Interviewer: The target is the MGS-like domain of the bifunctional purine biosynthesis protein PurH from Clostridium acetobutylicum.

Target sequence: MIKRALISVFNKNGILKLAKFLNEKGVEILSTGGTYKHLKENGIPVIEVSEVTGFDEILDGRVKTLHPKIHGGILAIRDNKEHMDTIKNKGITPIDMVVVNLYPFFDKVKENISFEEKVEFIDIGGPTMIRAAAKNFQDVVVLT

Starting minibinder: QSEEERERIDEMYKKMDESLEKNMEAIMELLDAFDDDDDDEEYEKELDKFRRKMHRKLIREMESFMKFLR

Co-folded model of the target and the binder:
């Protein structure tokens, strides 16, 4: 059963169609950063990750999805009563679908920008969520 | 960073983007075929097949990306 999806993509192609579809099916959509703004500006009901975590995005966006309420929602094994009781008691809602693509770092490093600017395009949150979803493949739809 | 390496990386991302769009269509088709029946055993079996297919795809992509970084 898919009840909550986390969407964080750099390539927005097709994402509005998917988000509209998921919303029509009653799936809650979590997002952050540019994806959140894109969905919101196009009239898609979307929940910002900071609203779920209760923790503002910090360190210039370097920390936004690295939170137990996000990763606990991805990693909880649905057939494991202890896992499900734990996340319930912690106020963590399951995340049943993760849509994240790999950041096109090499496209950004082609630009004539400083080394320091290139470093800021190194993505941590996306690959970490992909690894979490892959670890719990039995319960999480992962689209990359 | 050579131009050949950049070209291979660009092609890899293009293929990944095309695959993502295809799989977004596939999950929408699966969900549309089942009228929000939460307890339908057929729905859960098809959803499980889809999750496992995406997992195998992800592992192959991660393996390909690691070979590219060599």
């Amino acid at each position: 059963m898919i009840k909550r999806a986390l969407i964080s993509v750099f390539n927005k192609n097709g994402i509005l169609k998917l988000a509209k579809f998921l919303n029509e099916k009653g799936v809650e959509i979590l997002s952050t950063g540019g994806t959140y703004k894109h969905l919101k500006e196009n009239g898609i009901p979307v929940i910002e990750v900071s609203e779920v975590t209760g923790f503002d995005e910090i360190l210039d966006g370097r920390v936004k999805t690295l939170h137990p309420k996000i990763h606990g929602g991805i990693l909880a094994i649905r057939d494991n009563k202890e896992h499900m009781d734990t996340i319930k008691n912690k106020g963590i809602t399951p995340i049943d679908m993760v849509v994240v693509n790999l950041y096109p770092f090499f496209d950004k490093v082609k630009e004539n920008i400083s080394f320091e600017e290139k470093v800021e395009f190194i993505d941590i949150g996306g690959p970490t969520m992909i690894r979490a979803a892959a670890k719990n493949f039995q319960d999480v739809v992962v689209l990359t | 960073q050579s131009e050949e390496e950049r070209e291979r990386i660009d092609e890899m991302y293009k293929k990944m983007d095309e695959s993502l769009e295809k799989n977004m269509e596939a999950i929408m088709e699966l969900l549309d075929a089942f009228d929000d029946d939460d307890d339908d055993e057929e729905y859960e079996k098809e959803l499980d097949k889809f999750r496992r297919k995406m997992h195998r795809k992800l592992i192959r992509e991660m393996e390909s990306f690691m070979k590219f970084l060599r």

Designer: Every structure and binding effect discussed here is computed, not measured.

Interviewer: The first mutant changes the binder with Q1→N, R6→H and I9→P. What happens?

Designer: It comes out far behind the starting design in the prediction, with no reliable placement on the target. Binder R6 lies against target K110, while Q1 and I9 have no steady contacts. Proline lacks the backbone NH a helix needs, so it may disrupt the first helix, though the edits aren't separated.

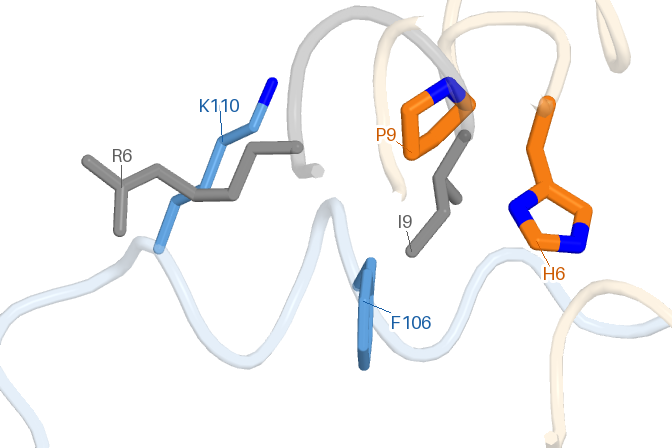
I9→P and R6→H overlaid on the earlier pose near target F106 and K110, with old side chains gray, new ones orange and target residues blue. Only one of the repeated predictions is pictured each time, with dashes for its possible hydrogen bonds; a bond that most other predictions lack is treated as absent in the text.

Interviewer: What about E25→K and L58→A?

Designer: This pair comes out ahead in the prediction and becomes the best design so far. Position 25 gives up a salt bridge to target K17. Binder L58 touched target I130, V142 and T144, and alanine keeps only V142. Meanwhile, binder M62 gains target P127 and I130, and binder H55 settles against target A134. The smaller side chain may let the second helix sit closer, but neither edit can claim the credit alone.

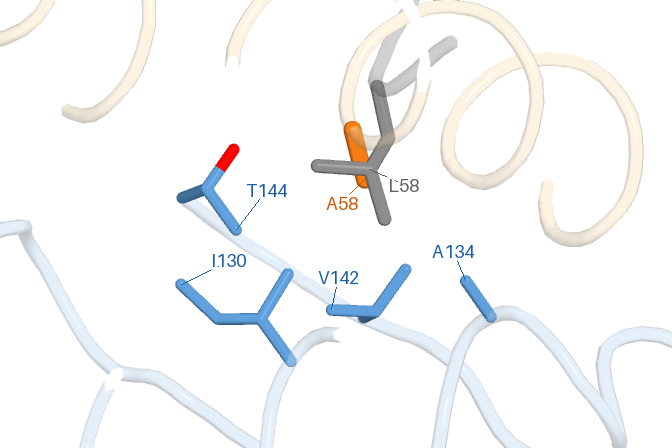
L58→A beside target I130, A134, V142 and T144.

Interviewer: On that design, how do Y13→I, D35→A and E61→Q fare?

Designer: They fall far behind in the prediction, and the binding position becomes uncertain. Binder Y13 hydrogen-bonds to the backbone of target Y103 and rests on P104 and F106; isoleucine can't make that side-chain bond. Binder E61 hydrogen-bonds to target T144, whereas D35 has no steady partner. Either change at the interface could matter.

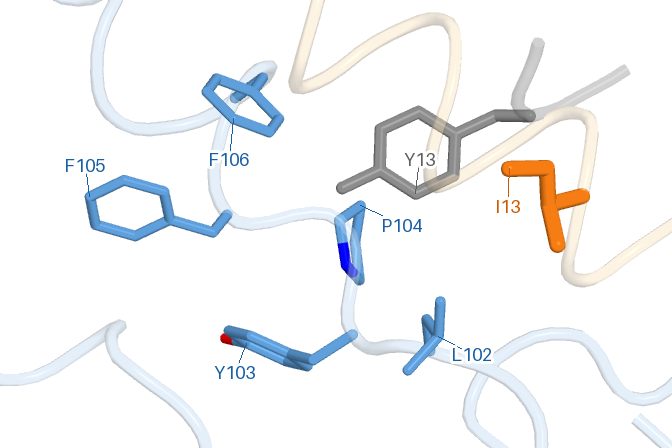
Y13→I overlaid on the earlier pose near target Y103, P104 and F106.

Interviewer: And E7→R, D10→R and D32→E?

Designer: The prediction puts them far behind, with no dependable complex. Binder E7 has no steady contact. D10 pairs with target K110 but sits near the like-charged D107. Binder D32 touches target F21 and forms a salt bridge with K25. Glutamate's extra length might upset that fit, or two charge reversals might unsettle the helix.

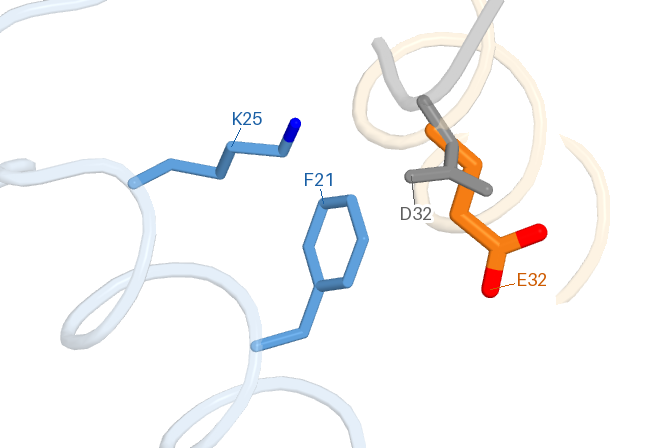
D32→E overlaid on the earlier pose beside target F21 and K25.

Interviewer: Suppose the edits are M16→E, M28→E and L47→E.

Designer: That mutant lands far behind in the prediction and has no clear docking position. Binder M16 covers target L102, M28 lies across target K17, L18 and F21, and L47 meets target I2. These surfaces are mostly nonpolar, so the likely cost is pulling charged groups away from water.

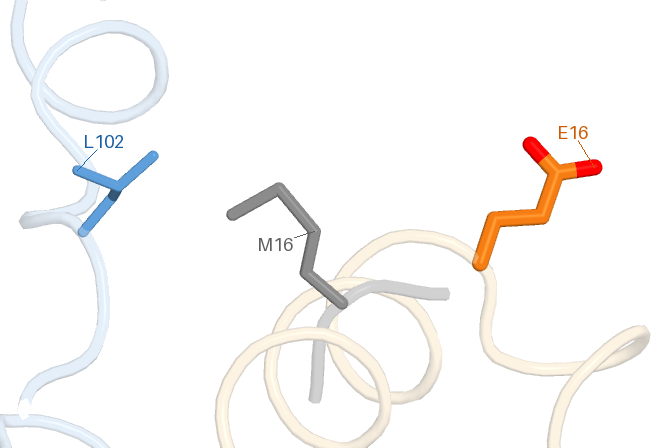
M16→E overlaid on the earlier pose beside target L102.

Interviewer: How about K53→R with E61→Q?

Designer: Far behind in the prediction, without a trustworthy pose. Binder K53 has no steady target contact, which points suspicion at E61 and its hydrogen bond to target T144. Glutamine can hydrogen-bond too, so the negative charge may be what counts.

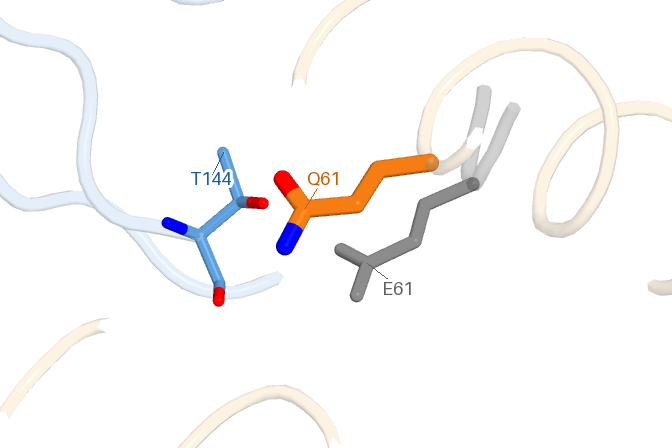
E61→Q overlaid on the earlier pose beside target T144.

Interviewer: What do Y13→I, E61→Q and F65→M do?

Designer: Together they come out far behind in the prediction, leaving the placement unresolved. Besides altering the partners of target Y103 and T144, they remove the ring of binder F65 from target L102 and F106. Flexible methionine may cover that patch less well, though its share is unknown.

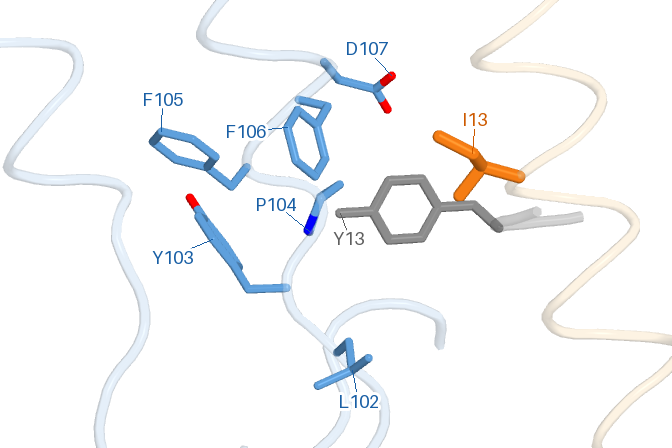
Y13→I overlaid on the earlier pose beside target residues L102 through D107.

Interviewer: Take I9→L, E44→Y and M54→Q.

Designer: In the prediction this mutant trails far behind, with no credible binding mode. Binder I9 touches target F106 in the best design so far, and E44 hydrogen-bonds to the backbone of target M1. Binder M54 lies on the target strand at V142 and L143, where a polar amide plausibly fits poorly.

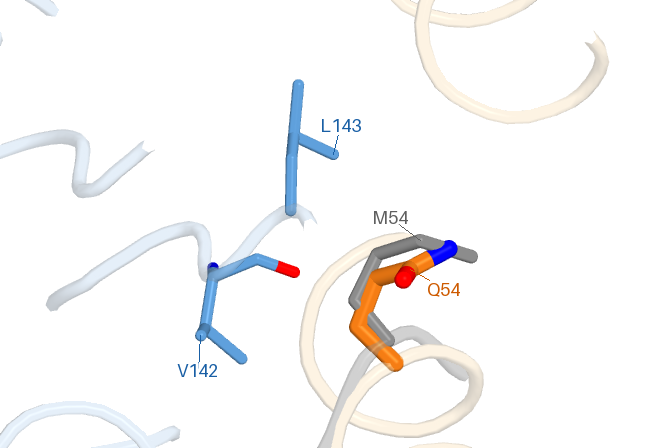
M54→Q overlaid on the earlier pose beside target V142 and L143.

Interviewer: Where do E21→S, M28→F and R52→D land?

Designer: Far behind in the prediction, and the arrangement is in doubt. Binder E21 rests against target N13, and R52 against target F137; shorter side chains may not reach. Phenylalanine keeps position 28 nonpolar, but a rigid ring may not fit among target K17, L18 and F21 as methionine does.

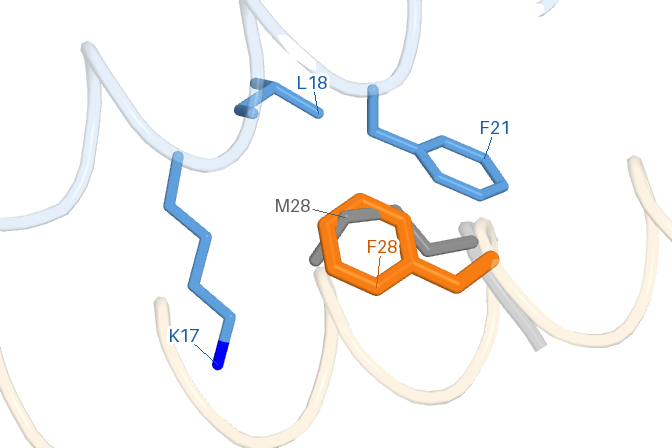
M28→F beside target K17, L18 and F21.

Interviewer: What follows from R51→W, H55→Y and F65→E?

Designer: They finish far behind in the prediction, with no convincing complex. Binder R51 runs along target Q138 through V141 and hydrogen-bonds to the Q138 backbone, while H55 bonds to the backbone of target A134. Larger rings may spoil both fits, and glutamate at 65 would face the nonpolar target L102 and F106.

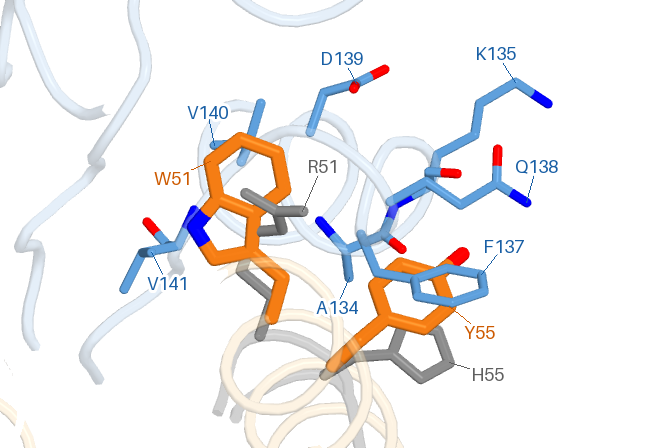
R51→W and H55→Y overlaid on the earlier pose near target A134 and F137 through V141.

Interviewer: Consider D10→R, L20→Q and H55→K.

Designer: These come out ahead in the prediction, so all three join the best design so far. Binder L20 touched target N101, L143 and T144; glutamine stays against T144 and hydrogen-bonds to N101, which suggests this spot suits a polar tip. R10 has no steady contact, losing both the salt bridge to target K110 and the repulsion from D107. K55 stays against target A134 and F137 without histidine's backbone bond.

Elsewhere, binder F65 gains target P127, while binder M16 and L69 lose target L102 and F106, respectively. The credit can't be divided, but D10→R, part of an earlier losing mutant, is tolerated here.

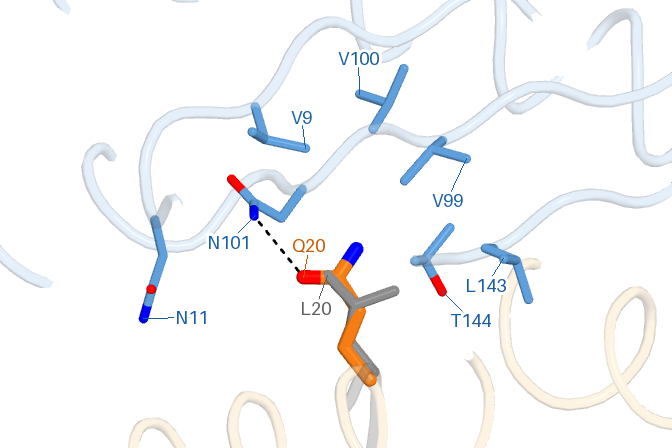
L20→Q among target V100, N101, L143 and T144.

Interviewer: From there, D40→E and L47→M?

Designer: The prediction has them about level, so neither is kept. Position 40 has no steady contact either way, and methionine at 47 only grazes target I2 and V141, as leucine does. Similar chemistry in a marginal spot seems to change little.

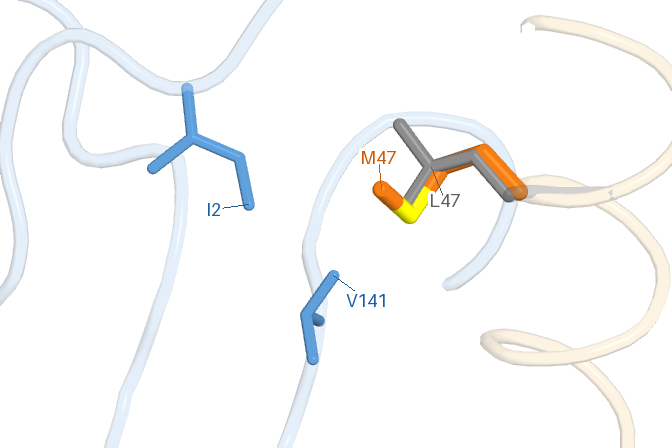
L47→M near target I2 and V141.

Interviewer: How does I27→L do with E61→Q and F65→M?

Designer: That combination drops far behind in the prediction and can't be placed reliably. Binder I27 only brushes target I2, L18, M97 and L143. More seems at stake in E61's bond to target T144 and F65's contact with target L102 and P127.

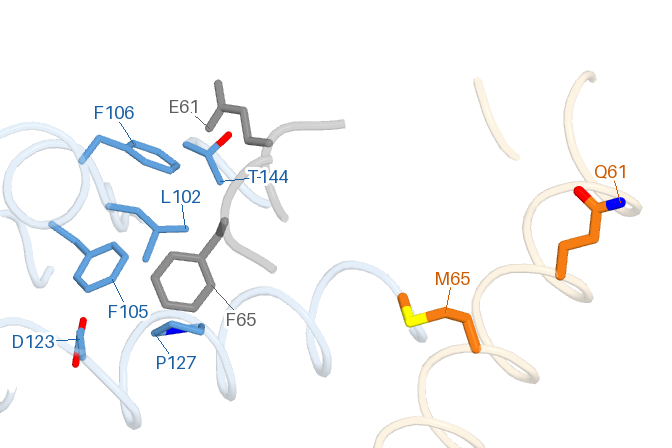
F65→M and E61→Q overlaid on the earlier pose near target L102, P127 and T144.

Interviewer: And D38→R with R52→L?

Designer: They come out far behind in the prediction, with an uncertain pose. Binder D38 sits in the loop between the helices without a steady target contact. R52 lies against target F137, a ring that leucine should also suit. The contacts don't explain this result.

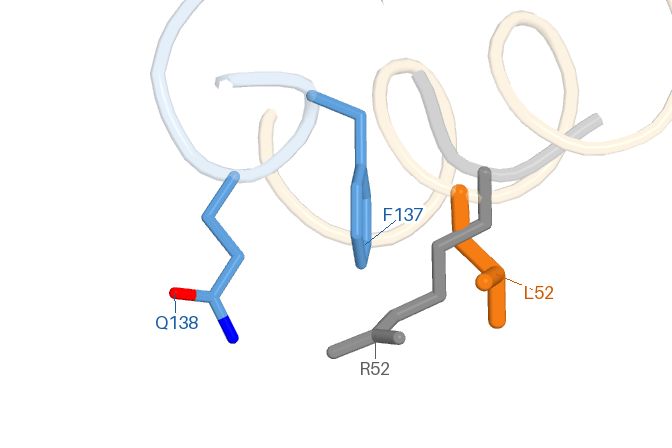
R52→L overlaid on the earlier pose near target F137 and Q138.

Interviewer: What about Y13→I, E61→Q and F68→I?

Designer: The prediction leaves this mutant far behind, with no settled binding position. Binder Y13 touches target Y103, and F68 meets target F105 and F106, so two aromatic contacts change along with the partner of target T144. E61→Q keeps recurring in such losses, although never by itself.

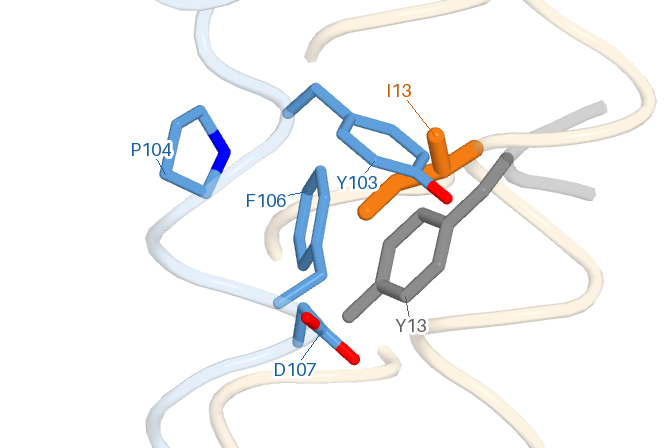
Y13→I overlaid on the earlier pose near target Y103, P104, F106 and D107.

Interviewer: And if Y13→I comes with I27→L and R52→L?

Designer: That mutant comes out ahead in the prediction and is now the best design so far. Binder I13 keeps target Y103 and adds F106, L27 makes firmer contact with target M97, and L52 stays against target F137. Binder D17 gains a hydrogen bond to target Y103, while binder L31 loses target I2 and F65 loses target P127.

Better nonpolar fit may explain the gain. All three edits appeared in losing mutants, so those losses may reflect their companions, especially E61→Q and D38→R.

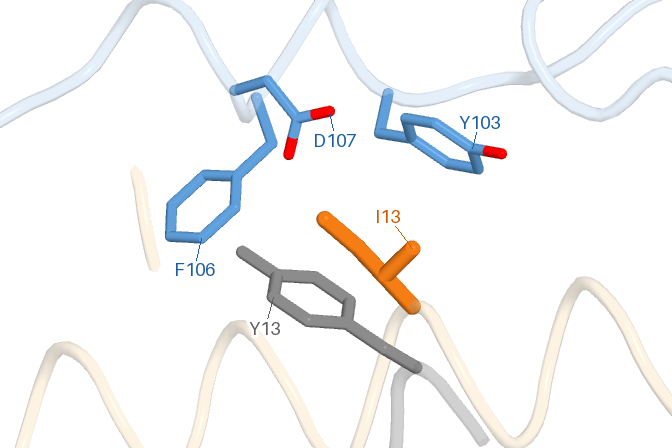
Y13→I beside target Y103, F106 and D107.

Interviewer: On that design, what do I13→G, L52→K and F65→I do?

Designer: They come out behind in the prediction and aren't kept. Glycine loses target Y103 and F106 and also tends to weaken helices, making it the likeliest cause. Binder K52 still touches target F137, and I65 keeps target L102 while trading Y103 for F106.

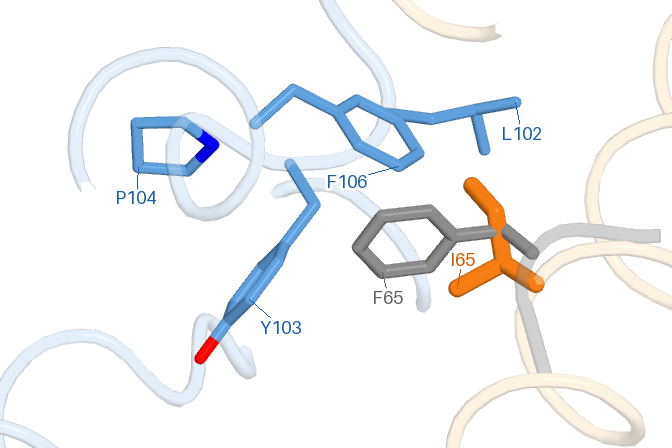
F65→I among target L102, Y103, P104 and F106.

Interviewer: Which design is best overall?

Designer: The one carrying D10→R, Y13→I, L20→Q, E25→K, I27→L, R52→L, H55→K and L58→A. It comes out far ahead of the start in the prediction, with a confidently modelled interface.

Final sequence: QSEEERERIREMIKKMDESQEKNMKALMELLDAFDDDDDDEEYEKELDKFRLKMKRKAIREMESFMKFLR

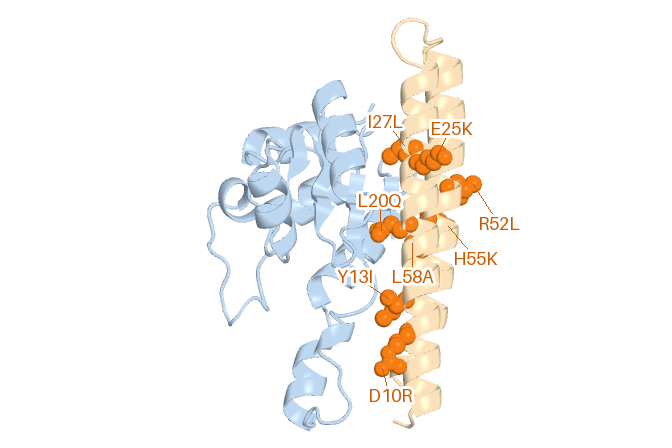
The final complex, with the target pale blue, the binder pale orange and side chains that differ from the start as orange spheres.

Interviewer: What does this target want from a binder?

Designer: The predictions favor two helices covering its nonpolar patches. Binder M24, L27, M28 and L31 cover target L18, F21 and M97. Binder F50 and M54 lie along target V141 through L143. Binder I13, M62 and F65 engage target L102, Y103, F106 and I130. Target F137 accepts leucine at binder 52 and lysine at 55, and a small side chain suits 58.

They also favor well-placed polar partners: binder Q20 for target N101 and the nearby backbone, D17 for target Y103, D32 for target K25, R51 for the target Q138 backbone, and K57 and E61 for target T144.

The predictions argue against proline or glycine in the first helix, charged or polar replacements on the nonpolar patches, bulky rings at binder 28, 51 and 55, and glutamine at 61. Since every mutant combines edits, each of those cautions remains an inference.